Designing a nanobody against a C-type lysozyme inhibitor domain

The target was a C-type lysozyme inhibitor domain-containing protein from Synechococcales.

Target sequence: MGSSLWRPVLGLLLLQNAVLAVEGEPNPVQPRTMQCRFEGGTWRSSRVADYGSAIELEHPDGSTMTYHFAVDTAPPLGGEAVDNQGSRWLIAKQPAPYQLSFRMASSGRTIDCRS

Starting nanobody, numbered sequentially along the chain: QVQLQESGGGLVQAGGSLRLSCAASRSISNAIFLNWYRQPPGMQRELVATIKRDGSTSYADSVKGRFTISRDRARNTVYLQMNSLKPEDTGVYYCNALLYDSSLGRYVTYWGQGTQVTVSS

Structure prediction before any mutation:
Amino acid sequence: MGSSLWRPVLGLLLLQNAVLAVEGEPNPVQPRTMQCRFEGGTWRSSRVADYGSAIELEHPDGSTMTYHFAVDTAPPLGGEAVDNQGSRWLIAKQPAPYQLSFRMASSGRTIDCRS
Amino acid sequence: QVQLQESGGGLVQAGGSLRLSCAASRSISNAIFLNWYRQPPGMQRELVATIKRDGSTSYADSVKGRFTISRDRARNTVYLQMNSLKPEDTGVYYCNALLYDSSLGRYVTYWGQGTQVTVSS
Repeated sequence: MGSSLWRPVLGLLLLQNAVLAVEGEPNPVQPRTMQCRFEGGTWRSSRVADYGSAIELEHPDGSTMTYHFAVDTAPPLGGEAVDNQGSRWLIAKQPAPYQLSFRMASSGRTIDCRS
Repeated sequence: QVQLQESGGGLVQAGGSLRLSCAASRSISNAIFLNWYRQPPGMQRELVATIKRDGSTSYADSVKGRFTISRDRARNTVYLQMNSLKPEDTGVYYCNALLYDSSLGRYVTYWGQGTQVTVSS
């Protein structure tokens, strides 16, 4: 009968996590929790990661949508962007307090986020 | 700094296929997003396809089912396989990558110079 001496799996997972942390960006952007309102609905907690020239936003169904400004550096007050399904948006950034306003060009659908 | 160079564009008949490549001058394994855009004649640049760091992909509705984005991490290359091409797919195709630039201390989007795709009817 073979022995059950296969214990290194936990050690491998820890090494993988440590390697990813070391090899990743020095201080990766952490998603922040904001209060967001989708199409004038109720305010709810959503996770937002702002990379400057792109934003990730958690939607009510748990999916993450991404919004890409067509520039190489962060537009400080926002601008035109396109989401990962090809829809165009106008996104306004307010820096203090940090707030976001999304307006879809084709439909006028909105998303508002506040700190 | 990262330099991106597209290749594989050209003239193709409607219904045909092309495979675009985007080669990076150094590792892009940690890019948050790798994208393909296109710019049709006289129109705004539009997002075509995205591959995220975790390998998940997304596509504009106009290309779903016809285009496939992929990457080869060992070769630092991103691909766009384009099948069932239509005249409206004509345009300049650009790749870009969103990466943390440690010399600047921030995220930066790096753009390629573009490759022309022309689909004849």

All structures and all changes in binding described here were computed, not measured.

The first design was Y107L/T109V, both in the nanobody's CDR3. Y107 lay against target V29 and Y51, and T109 hydrogen-bonded to target S53. In simulations, the variant was predicted to bind about as favorably as the starting nanobody, which remained the baseline. L107 met target P28 and Y51, while V109 lost the hydrogen bond. New contacts elsewhere, including a hydrogen bond from binder N30 to target E25, may have compensated.

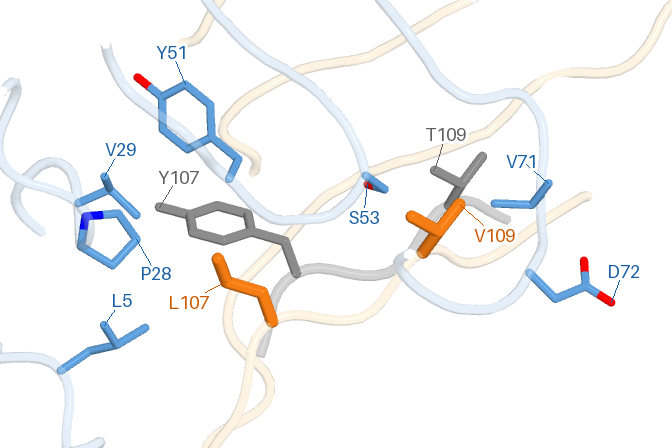
Y107L/T109V near target P28, V29, Y51 and S53, with old side chains gray, new ones orange and target residues blue. The close-ups each come from a single predicted structure, whose polar contacts are dashed; a bond that most other predictions lack is treated as absent in the text.

R106L/Y107F also changed CDR3. R106 had no consistent partner, whereas Y107 touched target V29 and Y51. Compared with the baseline, predicted binding was worse. The variant could not be placed reliably on the target, so there were no contacts to explain the loss, and neither mutation could be singled out.

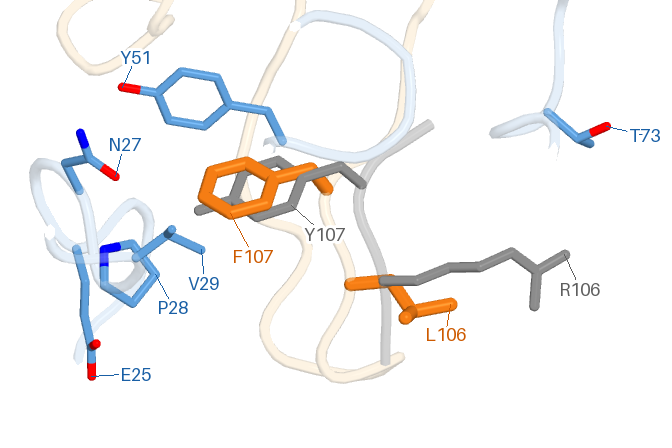
R106L/Y107F with target N27, P28, V29 and Y51.

S58D/T109I replaced a CDR2 serine resting on target N84 and the threonine bonded to target S53. With both introduced, the modelled complex was much weaker. No dependable binding arrangement emerged. Placing a charge at the interface and removing a hydrogen-bonding hydroxyl were both plausible costs.

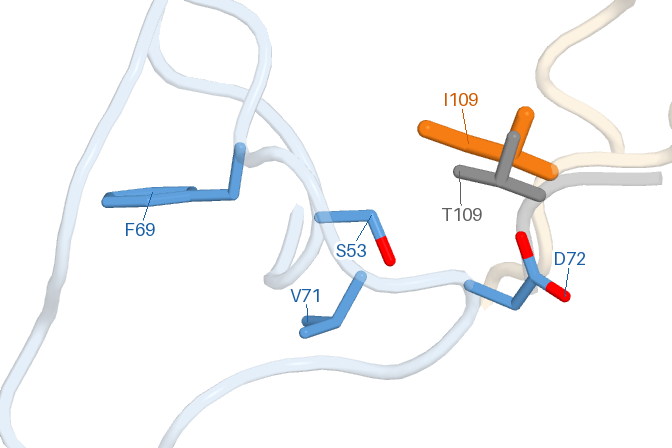
T109I with target S53, F69, V71 and D72.

T109R changed only the threonine bonded to target S53. The variant was predicted to bind more favorably and became the baseline. R109 hydrogen-bonded to the backbone and side chain of target S53 and to target H68, and lay against the target's H68 and D72. Arginine's length and multiple donors probably let it join polar groups that threonine could not span, and its positive charge may have suited the nearby aspartate.

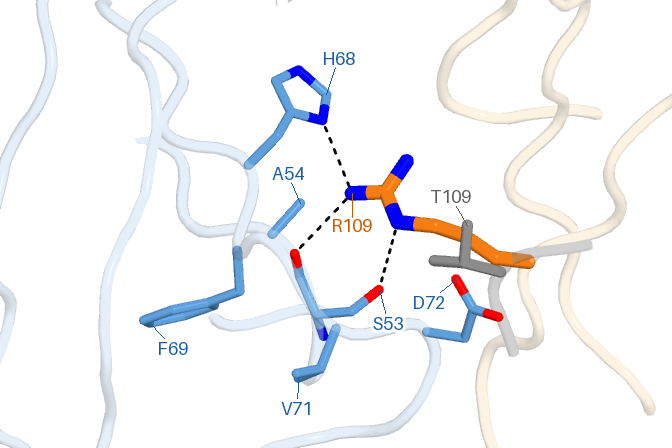
T109R with target S53, H68 and D72.

F33Y added a hydroxyl to a CDR1 ring nestled among target Y51, A54, E56, T66 and H68. Set against the baseline, its computed binding was far worse. Y33 kept those neighbours and even added a hydrogen bond to target E56. Burying the hydroxyl may have cost more than that bond repaid, since a polar group must give up water to enter a snug site.

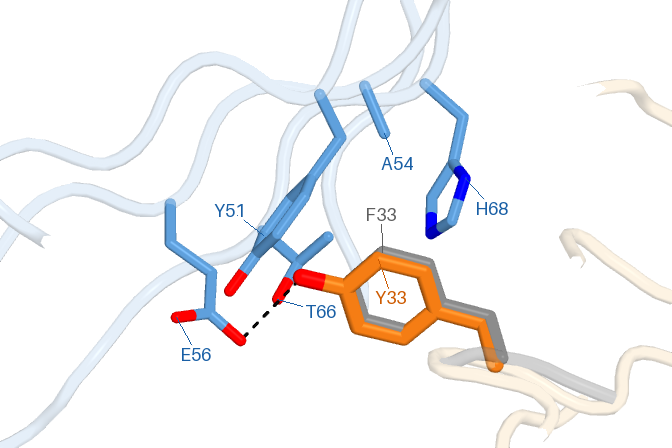
F33Y among target Y51, A54, E56, T66 and H68.

R109I put a branched hydrocarbon in place of the arginine bonded to target S53 and H68. With this mutation, the predicted complex was much weaker. I109 only rested against target S53, and binder Y107 lost a hydrogen bond to target N27. Nonpolar contact apparently could not replace the arginine's polar network.

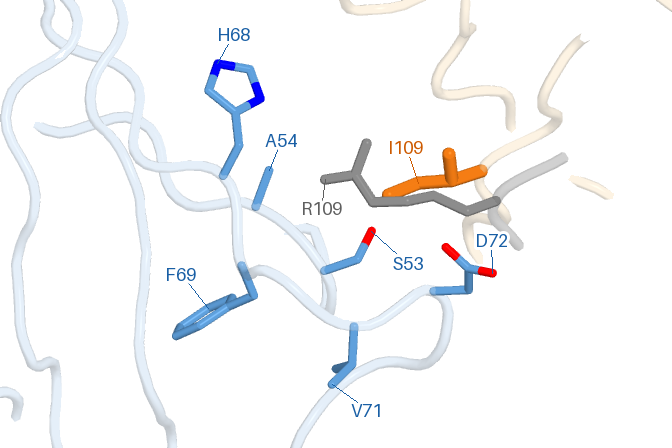
R109I with target S53, H68 and D72.

R53S/R109Y replaced two binder arginines: R53 in CDR2, which grazed target E25 and N27, and R109, which bridged target S53 and H68. In simulations, predicted binding was far less favorable than the baseline's. The new serine had no lasting contact. Y109 touched target S53, hydrogen-bonded to target H68 and made a backbone bond with target D72. Losing the hydrogen bonds to target S53 may have mattered, though the design also removed two positive charges at once.

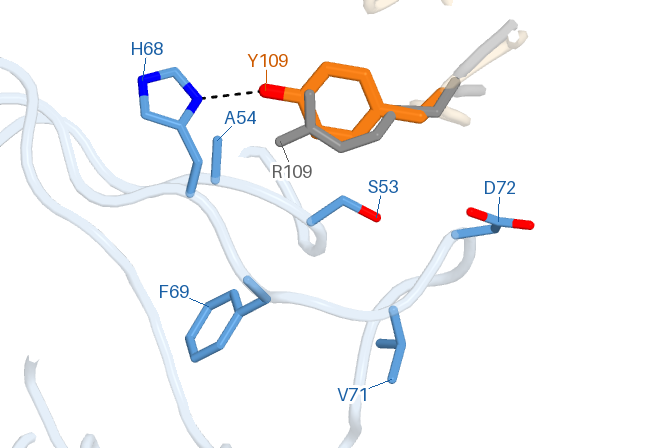
R109Y with target S53, H68 and D72.

L98T/R109V shortened two CDR3 side chains. L98 brushed target Y51, S53 and A54, while R109 engaged target S53, H68 and D72. Predicted binding was judged far worse than the baseline's. Both replacements made only faint contact around target S53. The missing arginine bonds were a likely cause, but the change at binder position 98 could have contributed.

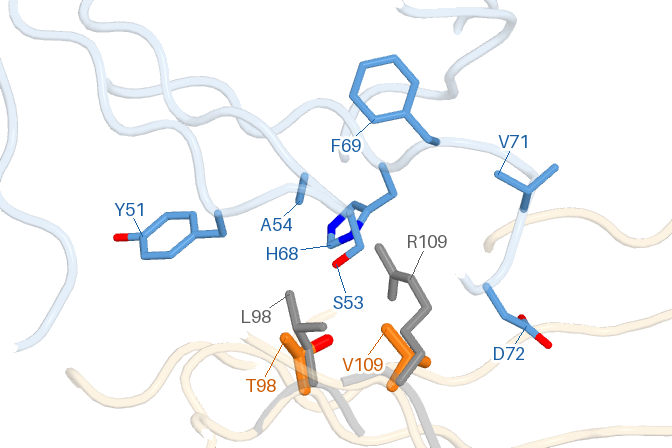
L98T/R109V with target Y51, S53, A54, H68 and D72.

K52Y replaced the CDR2 lysine that formed a salt bridge with target E56. Once tyrosine was introduced, the modelled complex was weaker. The nanobody sat in a different orientation, with Y52 hydrogen-bonding to target E80 and leaning on target R88. This suggested that the charge pair had helped hold the original orientation.

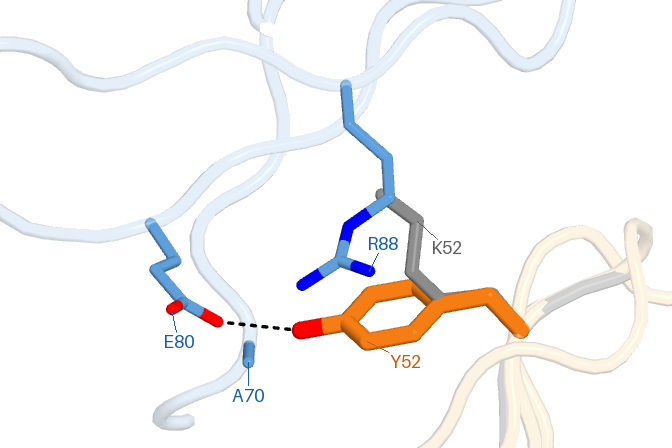
K52Y near target A70, E80 and R88, with the old binder superimposed on the new pose.

T50Y/R109S enlarged a CDR2 residue that just reached target H68 and shortened the arginine bonded to target S53 and H68. The variant was computed to bind far less favorably than the baseline. Y50 pressed against target T66, H68 and N84, while S109 hardly reached target S53. The nanobody shifted, gaining contacts around target H68 but losing those with target V82 and Q85. Added bulk may have displaced a binder already deprived of its arginine anchor.

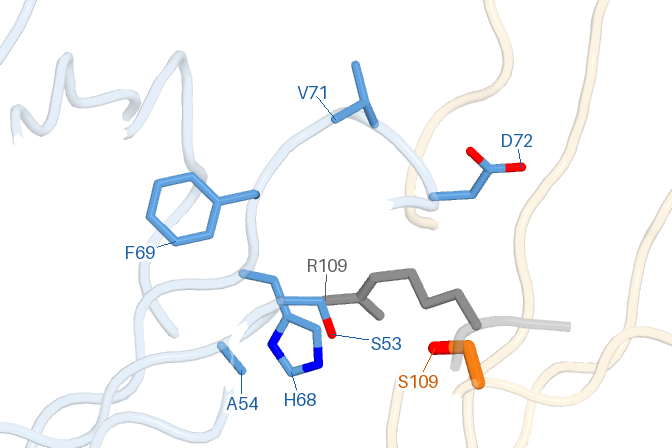
R109S with target S53, H68 and D72.

T50I/Y107K came next. T50 skimmed target H68, while Y107 in this baseline hydrogen-bonded to target N27 and covered target P28, V29 and Y51. On comparison, computed binding was far worse. The variant's placement was uncertain. A charged lysine may have been ill suited to that largely nonpolar patch, but its effect could not be separated from the isoleucine's.

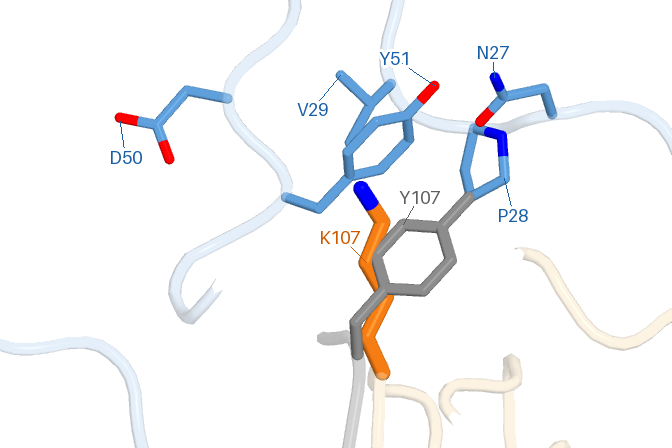
Y107K near target N27, P28, V29 and Y51, with the variant superimposed on the earlier design's pose.

F33L/Y107F altered two aromatics. F33 sat among target Y51, A54, E56, T66 and H68, and Y107 touched target N27, P28, V29 and Y51. With both mutations, the predicted complex was weaker. Of the old ring's partners, L33 retained only target T66, while F107 kept its packing but lost the bond to target N27. Leucine probably underfilled the site, although either loss could have counted.

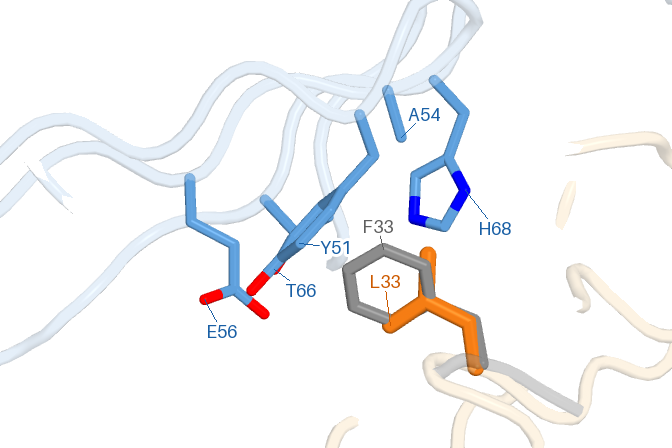
F33L among target Y51, A54, E56, T66 and H68.

L98P changed the CDR3 leucine that lightly touched target Y51, S53 and A54. In simulations, the variant was predicted to bind far less favorably than the baseline. No reliable complex was obtained. Proline restricts the backbone and lacks an amide hydrogen, so it may have distorted the loop carrying binder Y107 and R109.

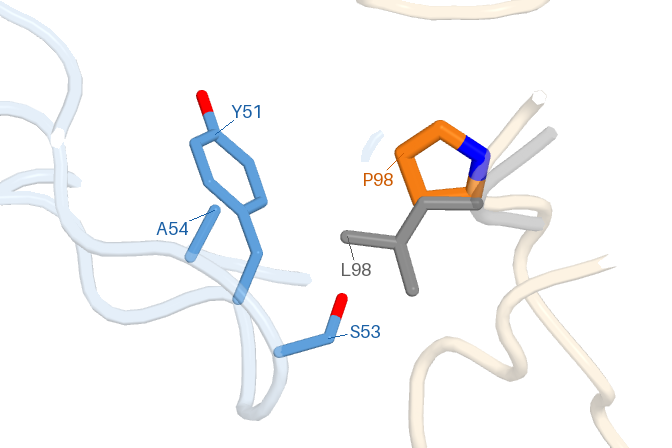
L98P with target Y51, S53 and A54.

Y59W enlarged a CDR2 ring at the fringe of target N84 and Q85. Its predicted binding was judged about equivalent, and the baseline was kept. W59 touched the same residues just as faintly, so the larger ring apparently found no useful extra surface.

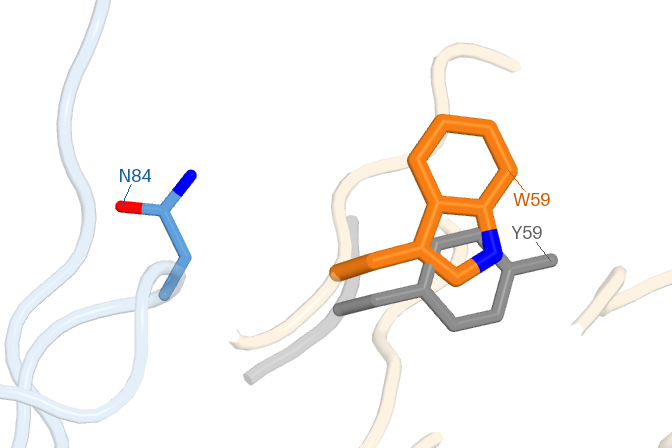
Y59W beside target N84.

L98V trimmed the leucine that brushed target Y51, S53 and A54. With valine in place, the modelled complex was weaker. V98 had no persistent contact with the target. In keeping with the threonine and proline designs, this suggested that leucine mattered despite its light contact, perhaps by filling space or supporting CDR3.

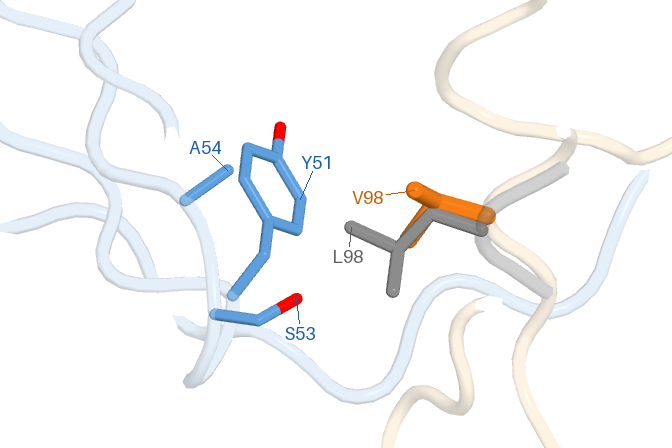
L98V with target Y51, S53 and A54.

N30S shortened a CDR1 asparagine lying against target E25. The variant was predicted to bind about as favorably as the baseline and was not adopted. S30 kept the contact and added a hydrogen bond to target E25. On a target loop, such a bond may have been worth little more than the bonds to water it replaced.

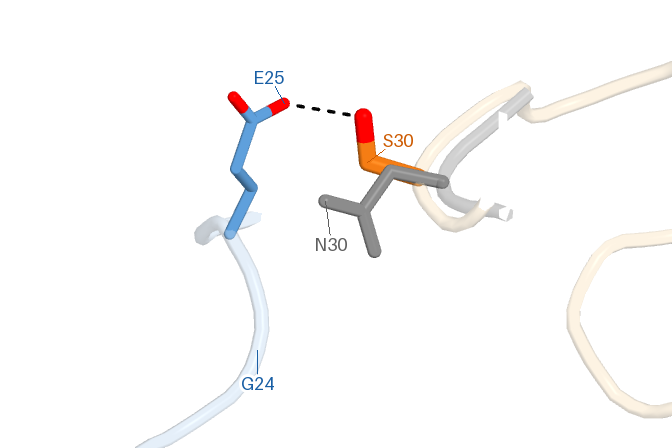
N30S beside target G24 and E25.

N30R gave that same neighbour of target E25 a positive charge. Weighed against the baseline, computed binding was about the same, and asparagine stayed. R30 rested on the glutamate without forming a salt bridge. Merely bringing opposite charges close seemed insufficient here.

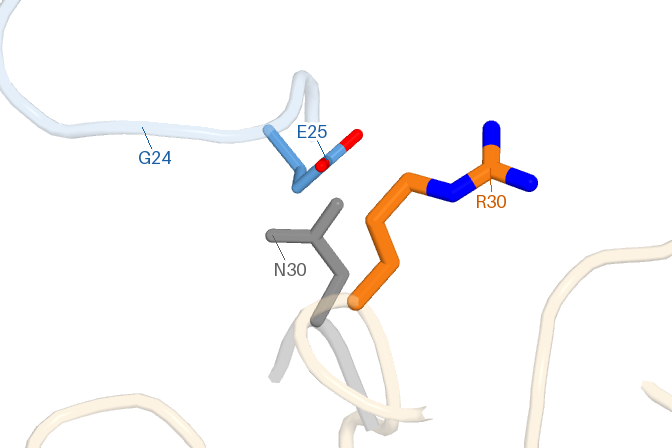
N30R beside target G24 and E25.

N35L replaced a CDR1 asparagine that scarcely reached target H68. When leucine was introduced, the predicted complex was tighter, and this design became the baseline, with T109R retained. L35 settled against target H68. A nonpolar side chain of similar size probably covered the histidine ring without the cost of burying an amide.

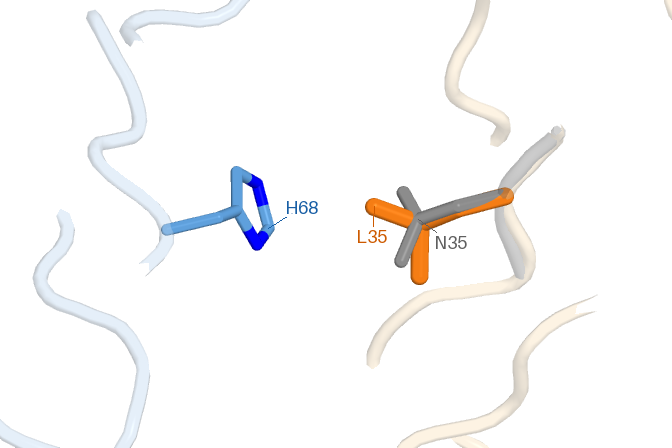
N35L beside target H68, with the old binder superimposed on the new pose.

N30H/Y59R paired mutations in CDR1 and CDR2. In this baseline N30 had no stable partner, and Y59 grazed target N84 and Q85. In simulations, the variant was predicted to bind more favorably, and both mutations were kept. H30 lay against target P26, while R59 remained as peripheral as the tyrosine. Binder Y107 gained a hydrogen bond to the backbone of target V29, and binder W111 gained packing against target D72. Contact between the histidine and proline rings may have helped, but neither mutation was tested alone.

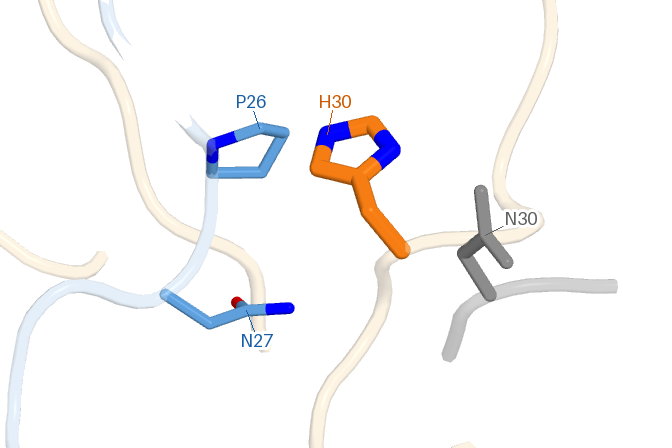
N30H beside target P26 and N27.

The best design overall carried N30H/N35L/Y59R/T109R. It was predicted to bind far better than the starting nanobody, and its interface was modelled with confidence.

Final sequence: QVQLQESGGGLVQAGGSLRLSCAASRSISHAIFLLWYRQPPGMQRELVATIKRDGSTSRADSVKGRFTISRDRARNTVYLQMNSLKPEDTGVYYCNALLYDSSLGRYVRYWGQGTQVTVSS

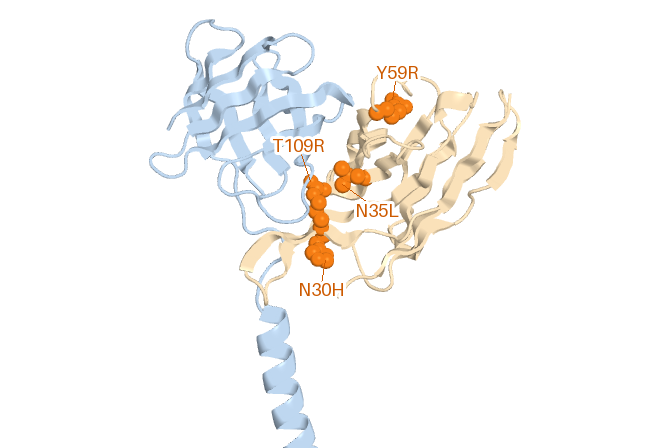
The final complex, with the target pale blue, the binder pale orange and side chains that differ from the start as orange spheres.

For this target, the predictions favored nonpolar packing on the strands around its Y51 and H68, held by specific polar bonds. On the binder, that meant phenylalanine at 33, supported by I32 against target Y51, L35 against target H68 and framework L47 against target H68 and V82. The preferred polar anchors were arginine at 109, bonded to target S53 and H68, and lysine at 52, paired with target E56.

Around this centre, binder Y107 covered target P28, V29 and Y51, although leucine was tolerated there in one double mutant. Binder S58, D61 and W111 hydrogen-bonded to target N84, Q85 and D72, respectively. Binder positions 30 and 59 accepted varied side chains, with histidine and arginine favored as a pair.

The predictions argued against adding a hydroxyl to binder F33, replacing binder K52 or R109, and putting a shorter side chain or proline at binder position 98. An extra hydrogen bond did not by itself ensure better predicted binding, and a residue with little direct contact was not always free to change.